The binder, an antibody Fv, covers a surface of a bacterial PIN domain-containing protein where helices meet loops. The helices offer aromatic and aliphatic side chains, while the loops are largely polar and charged.

Target: MSKYQIVVDTNVFVTALRSQYGASYKLFSLIDKDIYQLNISVPLVLEYEAVAKRMIDKILLNEEEVDNILNFVIQNSNRWEIYYLWRPQLKDPCDDMVLELAITAACNYIVTYNINDFKGIEGFGIEAITPKAFLKLIGEL

Starting Fv: VH: EVQLQQSGAELVKPGASVKLSCTASGFTITDHFMHWVKQRPEQGLEWIGRINAKDGETKYDPKFQGKATITADTSSNTAYLQLSSLTSEDTAVYYCARGSTSGYWGQGTTLTVSS VL: DIVLTQSQKFMSTSVGDRVSVTCKASQNIFFALAWYQQKPGQSPKALIYSATTRHSGVPDRFTGSGSGTDFTLTISNVQSEDLAEYFCQQSLQFPYTFGGGTKLEIK

Here is the predicted structure of the unmutated complex.
Amino acid sequence: MSKYQIVVDTNVFVTALRSQYGASYKLFSLIDKDIYQLNISVPLVLEYEAVAKRMIDKILLNEEEVDNILNFVIQNSNRWEIYYLWRPQLKDPCDDMVLELAITAACNYIVTYNINDFKGIEGFGIEAITPKAFLKLIGEL
Amino acid sequence: EVQLQQSGAELVKPGASVKLSCTASGFTITDHFMHWVKQRPEQGLEWIGRINAKDGETKYDPKFQGKATITADTSSNTAYLQLSSLTSEDTAVYYCARGSTSGYWGQGTTLTVSS
Amino acid sequence: DIVLTQSQKFMSTSVGDRVSVTCKASQNIFFALAWYQQKPGQSPKALIYSATTRHSGVPDRFTGSGSGTDFTLTISNVQSEDLAEYFCQQSLQFPYTFGGGTKLEIK
Repeated sequence: MSKYQIVVDTNVFVTALRSQYGASYKLFSLIDKDIYQLNISVPLVLEYEAVAKRMIDKILLNEEEVDNILNFVIQNSNRWEIYYLWRPQLKDPCDDMVLELAITAACNYIVTYNINDFKGIEGFGIEAITPKAFLKLIGEL
Repeated sequence: EVQLQQSGAELVKPGASVKLSCTASGFTITDHFMHWVKQRPEQGLEWIGRINAKDGETKYDPKFQGKATITADTSSNTAYLQLSSLTSEDTAVYYCARGSTSGYWGQGTTLTVSS
Repeated sequence: DIVLTQSQKFMSTSVGDRVSVTCKASQNIFFALAWYQQKPGQSPKALIYSATTRHSGVPDRFTGSGSGTDFTLTISNVQSEDLAEYFCQQSLQFPYTFGGGTKLEIK
């Protein structure tokens, strides 16, 4: 049985830190199961850290706790080195970083709340999907 | 069917080394982290370390640094735990397990260190 | 190292009762807490992962609750086969650590 290969956008990661009752939290609570495989790169992890720490007053974690959860995510993910791609594909350069990782890791899905930011990626064989829709797909909702 | 089959019980003398094995069936070990856990009746469960069999990367509890060496052989789908410079404190049951919150454990290997 | 404390070493109960086994972490471990059952002479069996999620095939009478530092395994409608030792385990950071265990006896 093959695992779903996914990349998780930063907005989903940060949302998981704000509430234990949402789909984002549920998704990350399943990270070390055999259902899906999370894929990361150094730039993505740095963005996770930067955005979470910038929003520290909106989440109930201190900076040490953010570091601890980031290390937990890293420990349970496949890490990829991304060689620079010449052409932008999307409106936001940060979204290009996510797409480049998803292509490199041969992912099935990019899990994001901002589906419209990833319009046009279908040609790479990758689908943008919300956390709730992904959980339904794998039978966890 | 996922199974982890561990090697048989060992009786060894202090100062020796031993290598315990854990052979996986029903899955490929390179797809998972493989963990080793020590159990003594009065000390409970102690995590020794884990290996990512995909690239050989290991992590250990500092208490087992220098005592334990975790390796994997992808061609035989087997993880190994080597224990060196054995003492009576190493007498225990040793388990292998798949994943950090493991639903799959081996049957355990009893190691007895006795002069 | 993250210390997990199970304050009750032994608990005694009767078939049909509800019991709660507690686990306290020395720091915030979020959801990264698992519960195991170990019957005499057997390997540990995973019951709960991520604090609240039952592992496949685990009966509904086993319920995990809590987050952060205070966690509880609740067994409702206790059955005679629930005679076992119960351990919590954190998986937030290395080294992974286990609670000292709680032995459940059935009267």

Residues are numbered sequentially along each chain. All structures here are models, so every effect on binding is a prediction rather than a measurement. Each design is compared with the parent sequence, the best found up to that point.

## Design 1

What happens with heavy-chain F33V in CDR-H1 and light-chain T53N and F94Q in CDR-L2 and CDR-L3?

Result: Predicted binding is reduced. N53 gains a hydrogen bond to target K26, but V33 and Q94 lose the contacts their phenylalanines made with target N76 and Q75. The Fv shifts, and light-chain N28 and F30 let go of target E65, although F30 reaches target L17. The losses seem to outweigh the gains.

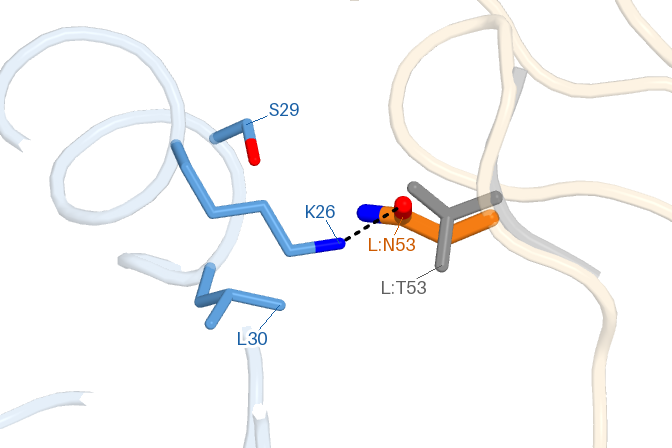
Light-chain T53N near target K26, S29 and L30, with the old side chain gray, the new one orange and target residues blue. These views use one predicted model apiece and draw its polar contacts as dashes; only those that persist from model to model count as bonds in the text.

## Design 2

How do light-chain F31K in CDR-L1 and F94Y fare?

Result: The pair ranks far lower, with no reliable model of the complex. F31 had nestled among target Y25, F28, S29 and F72, a largely aromatic patch that probably suits lysine poorly. The hydroxyl added at 94, beside target Q75, could also contribute.

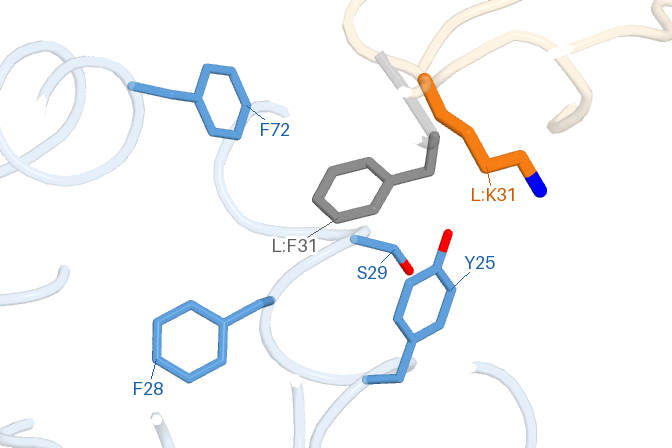
Light-chain F31K with target Y25, F28, S29 and F72.

## Design 3

What about heavy-chain R50S in CDR-H2 with light-chain N28Y in CDR-L1?

Result: These swaps are predicted to weaken binding sharply, and the Fv's placement becomes uncertain. N28 had hydrogen-bonded to target E65, while R50 only grazed target Q75. A bulky ring may be unable to reproduce the small amide's bond.

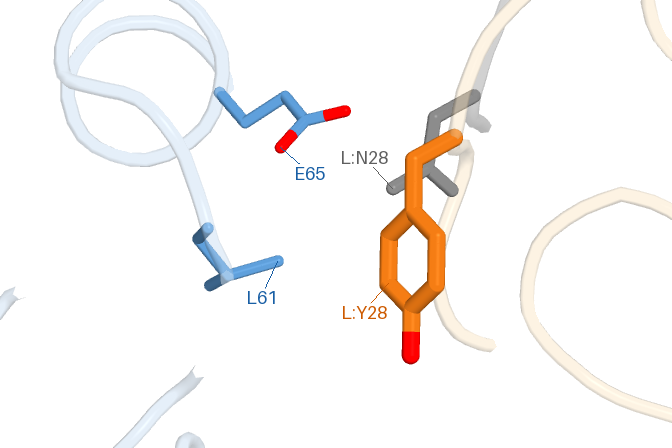
Light-chain N28Y beside target L61 and E65.

## Design 4

What follows from heavy-chain F33W and light-chain L92T in CDR-L3?

Result: Predicted binding is greatly reduced, and no dependable pose emerges. Tryptophan may crowd the spot where F33 met target N76, and the shorter, more polar threonine may cover target F72 less well than leucine.

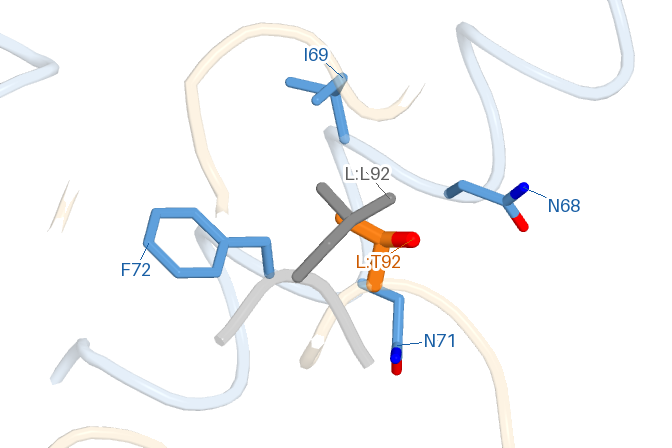
Light-chain L92T with target N68, I69, N71 and F72.

## Design 5

How does heavy-chain S100G in CDR-H3 combine with light-chain F30L in CDR-L1?

Result: The combination is predicted to be strongly deleterious and cannot be docked convincingly. Glycine lacks the hydroxyl with which serine can bond to target D32, and leucine is smaller than the ring that spanned target L61, E65 and I69.

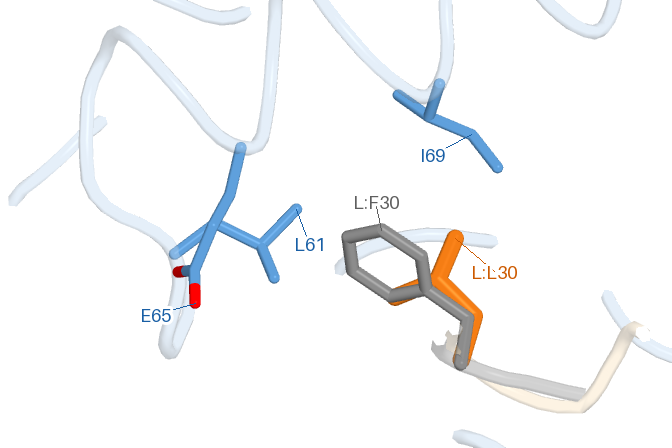
Light-chain F30L laid onto the parent's pose, near target L61, E65 and I69.

## Design 6

What do heavy-chain K54R in CDR-H2 and light-chain F30Q and F94H do?

Result: They are predicted to strengthen binding, and this becomes the parent sequence. Where lysine only brushed target N78, R54 lies against N78 and W80 and hydrogen-bonds to the R79 backbone, a job suited to its flat guanidinium group. Q30 retains only target I69, H94 keeps a ring against target Q75, and heavy-chain T101 now meets target D32. Arginine plausibly helps, though three swaps share the outcome.

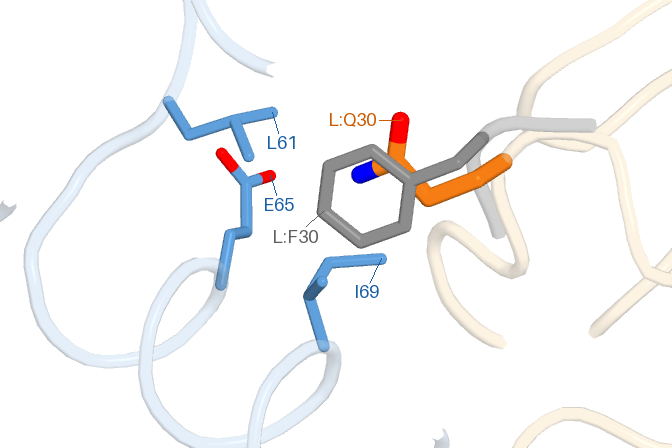
Light-chain F30Q with target L61, E65 and I69.

## Design 7

How does the new parent respond to light-chain F31L and S50A, the latter in CDR-L2?

Result: It ranks much lower, without a trustworthy pose. Leucine stays hydrophobic but gives up the ring that sat among the target's aromatics. Alanine cannot offer serine's side-chain hydrogen bond to the backbone of target S29. Either loss could be responsible.

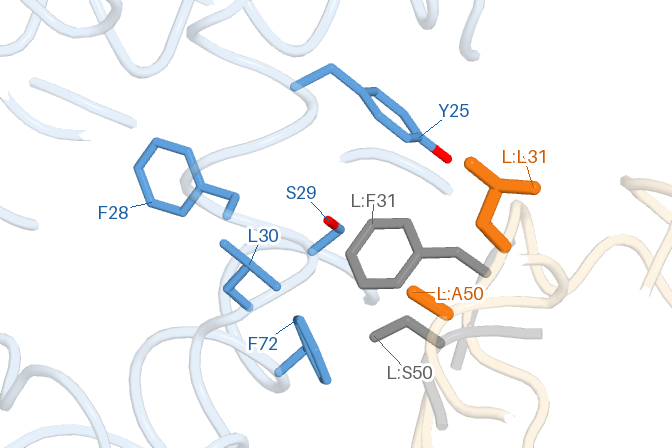
Light-chain F31L and S50A with target Y25, F28, S29, L30 and F72.

## Design 8

What comes of light-chain L92M and Y96S, both in CDR-L3?

Result: Predicted binding is improved, and both swaps join the parent sequence. Leucine rested against target F72, whereas the longer, flexible methionine also reaches I69. Serine gives up tyrosine's marginal contact with target N76, and light-chain S91 loses a hydrogen bond to target D32. Broader hydrophobic coverage may more than compensate.

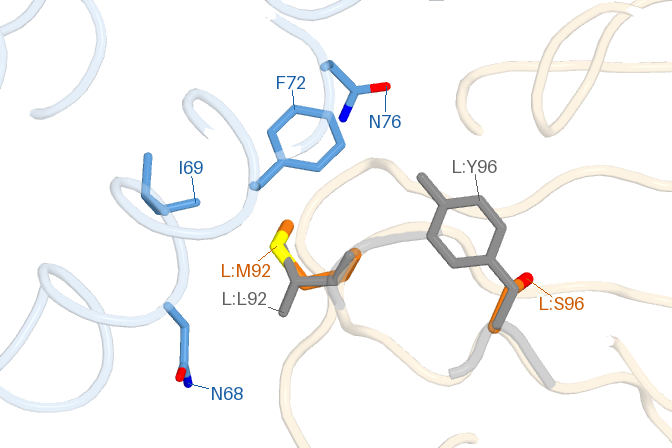
Light-chain L92M and Y96S with target N68, I69, F72 and N76.

## Design 9

What is the effect of light-chain S50Y with H94N?

Result: The swaps are predicted to weaken binding severely, leaving the pose unresolved. S50 sits directly against target S29, where tyrosine may not fit. Asparagine also removes the ring beside target Q75.

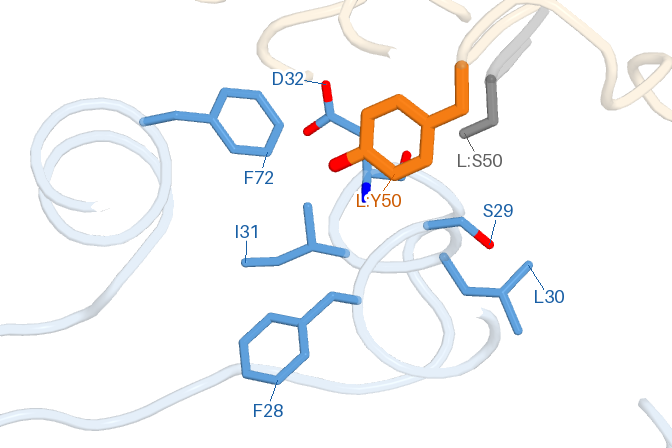
Light-chain S50Y near target F28, S29, D32 and F72.

## Design 10

Where do heavy-chain R54K and light-chain H94P leave the design?

Result: It ranks lower. Proline still touches target Q75, but lysine keeps only target N78, losing W80 and the bond to the R79 backbone. This suggests that arginine's shape and hydrogen bonding matter beyond its charge, though proline may also strain its loop.

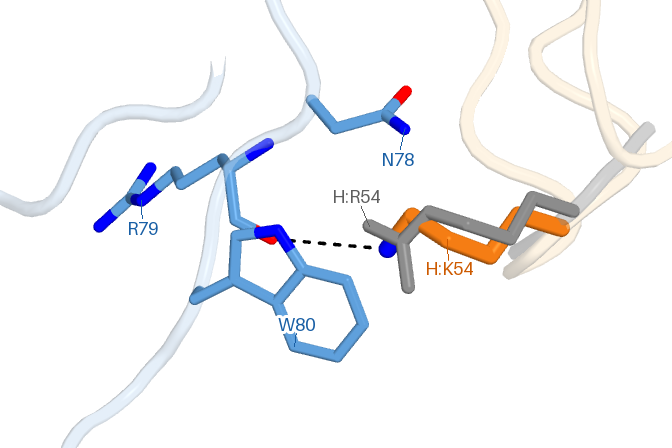
Heavy-chain R54K with target N78, R79 and W80.

## Design 11

What if heavy-chain R54K comes with heavy-chain D31G in CDR-H1 and light-chain F31I?

Result: Predicted binding falls steeply, and the model finds no convincing arrangement. D31 bonded to target K3 through its backbone, which glycine retains but loosens. Besides giving up arginine again, this design puts branched isoleucine in the aromatic patch, where it may fit less well than a flat ring.

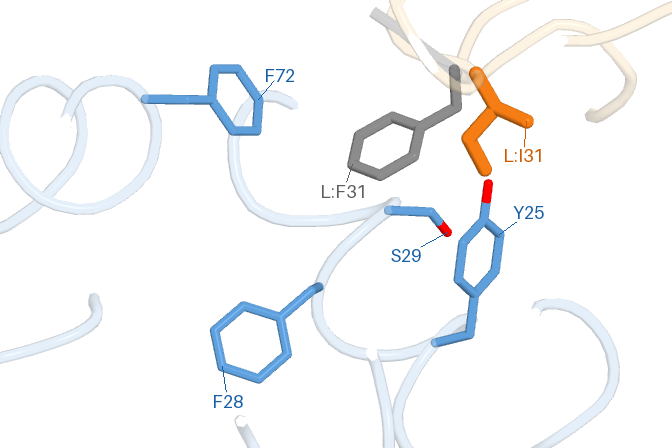
Light-chain F31I with target Y25, F28, S29 and F72.

## Design 12

How do heavy-chain F33N and S100G perform together?

Result: They rank far lower. N33 trades contact with target N76 for a hydrogen bond to the Q75 backbone, and light-chain H94 also bonds to Q75. However, G100 loses target D32. In the heavy chain, R50 and N52 lose their bonds to target Q75 and N78, and R54 leaves W80. The new bonds apparently cannot offset this wider disruption.

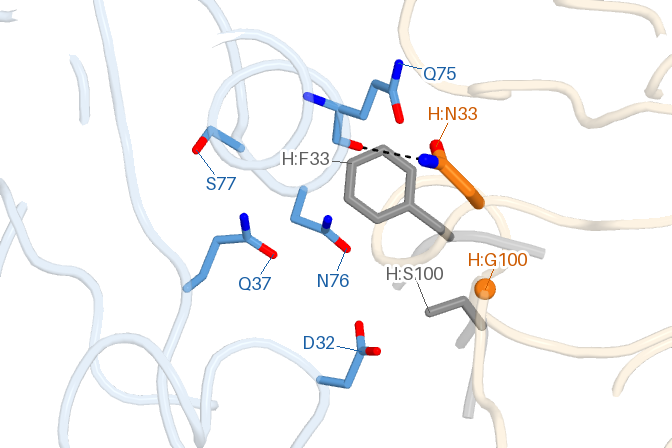
Heavy-chain F33N and S100G with target D32, Q75, N76 and S77.

## Design 13

What about heavy-chain E57L in CDR-H2 and R98Y in CDR-H3, plus light-chain S91T in CDR-L3?

Result: The set is predicted to be highly deleterious, with no credible pose. E57 and R98 had formed salt bridges with target R79 and D34, which neutral side chains cannot replace. That seems a likelier cause than the methyl added at 91, which had only faint contact with the target.

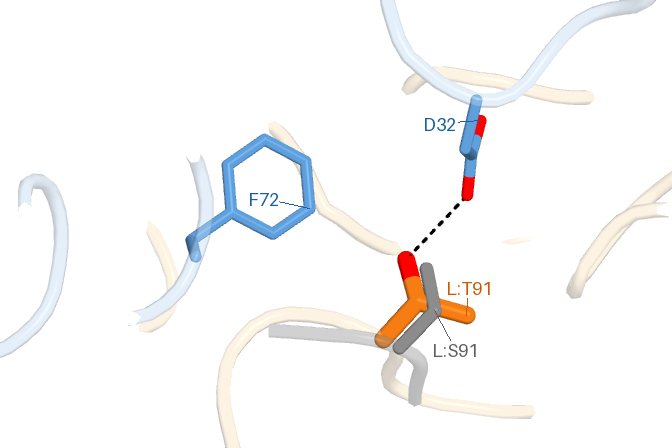
Light-chain S91T near target D32 and F72.

## Design 14

What happens with heavy-chain N52G in CDR-H2 and light-chain Q30L?

Result: Predicted binding is reduced. Leucine touches target I69 just as glutamine did. Glycine drops the hydrogen bond to target N78, and heavy-chain R54 loses touch with N78 too, so the cost probably lies in CDR-H2.

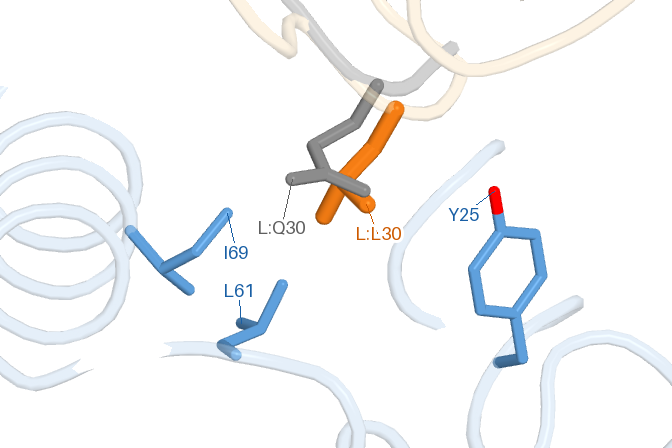
Light-chain Q30L with target Y25, L61 and I69.

## Design 15

How does heavy-chain R54S fare with light-chain Q93A in CDR-L3?

Result: The design ranks much lower, and its binding geometry is uncertain. Q93 only skimmed target N68 and Q75. The likelier problem is serine, probably too short to span target N78 to W80 as arginine did.

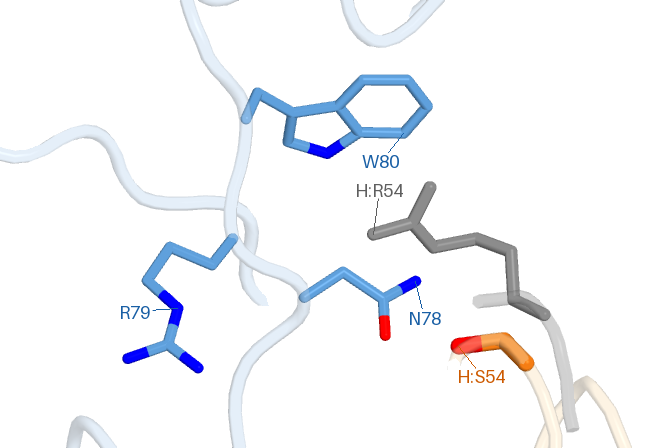
Heavy-chain R54S with target N78, R79 and W80.

## Design 16

What follows from heavy-chain H32D in CDR-H1 and R54E?

Result: They are predicted to weaken binding greatly, and no reliable complex forms in the model. H32 had touched target K3 and hydrogen-bonded to D34, which would probably repel an aspartate. Glutamate lacks arginine's side-chain donors for the target R79 backbone.

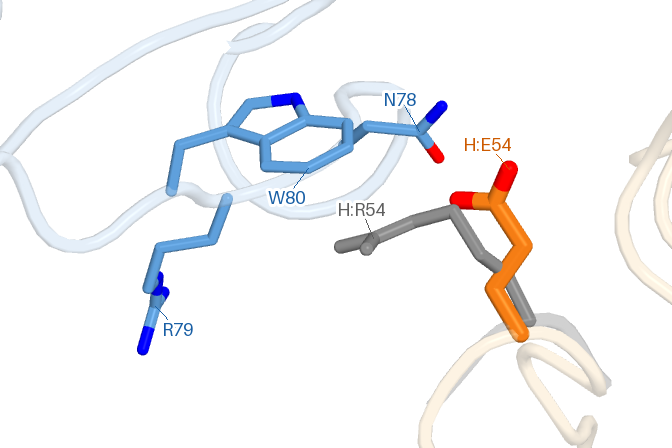
Heavy-chain R54E laid onto the parent's pose, near target N78, R79 and W80.

## What the target wants

The best sequence overall is design 8, carrying heavy-chain K54R and light-chain F30Q, L92M, F94H and Y96S. It ranks higher than the start, and its predicted interface is moderately confident.

Final Fv: VH: EVQLQQSGAELVKPGASVKLSCTASGFTITDHFMHWVKQRPEQGLEWIGRINARDGETKYDPKFQGKATITADTSSNTAYLQLSSLTSEDTAVYYCARGSTSGYWGQGTTLTVSS VL: DIVLTQSQKFMSTSVGDRVSVTCKASQNIQFALAWYQQKPGQSPKALIYSATTRHSGVPDRFTGSGSGTDFTLTISNVQSEDLAEYFCQQSMQHPSTFGGGTKLEIK

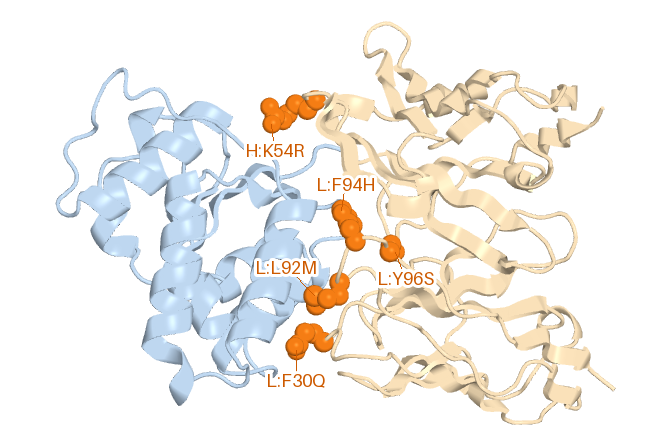
The final complex, with the target pale blue, the Fv pale orange and side chains that differ from the start as orange spheres.

Because swaps always came in groups, each positional preference is an inference. On the helices, the predictions favor light-chain F31 against target Y25, F28 and F72, and a flexible hydrophobe, light-chain M92, across I69 and F72. They also favor small polar residues at light-chain 28 and 50, bonding to target E65 and S29, and rings at heavy-chain 33 (phenylalanine) and light-chain 94 (histidine) beside target N76 and Q75. Light-chain 30 does not appear to need a ring.

On the loops, the predictions favor matched charges and hydrogen bonds from the heavy chain: H32 and R98 for target D34, S100 for D32, N52 for N78, E57 for R79, and R54 along N78 to W80. They argue against replacing light-chain F31 or heavy-chain R54, enlarging light-chain S50, trimming hydrogen-bonding residues to glycine, removing the salt bridges, or placing an acid beside target D34.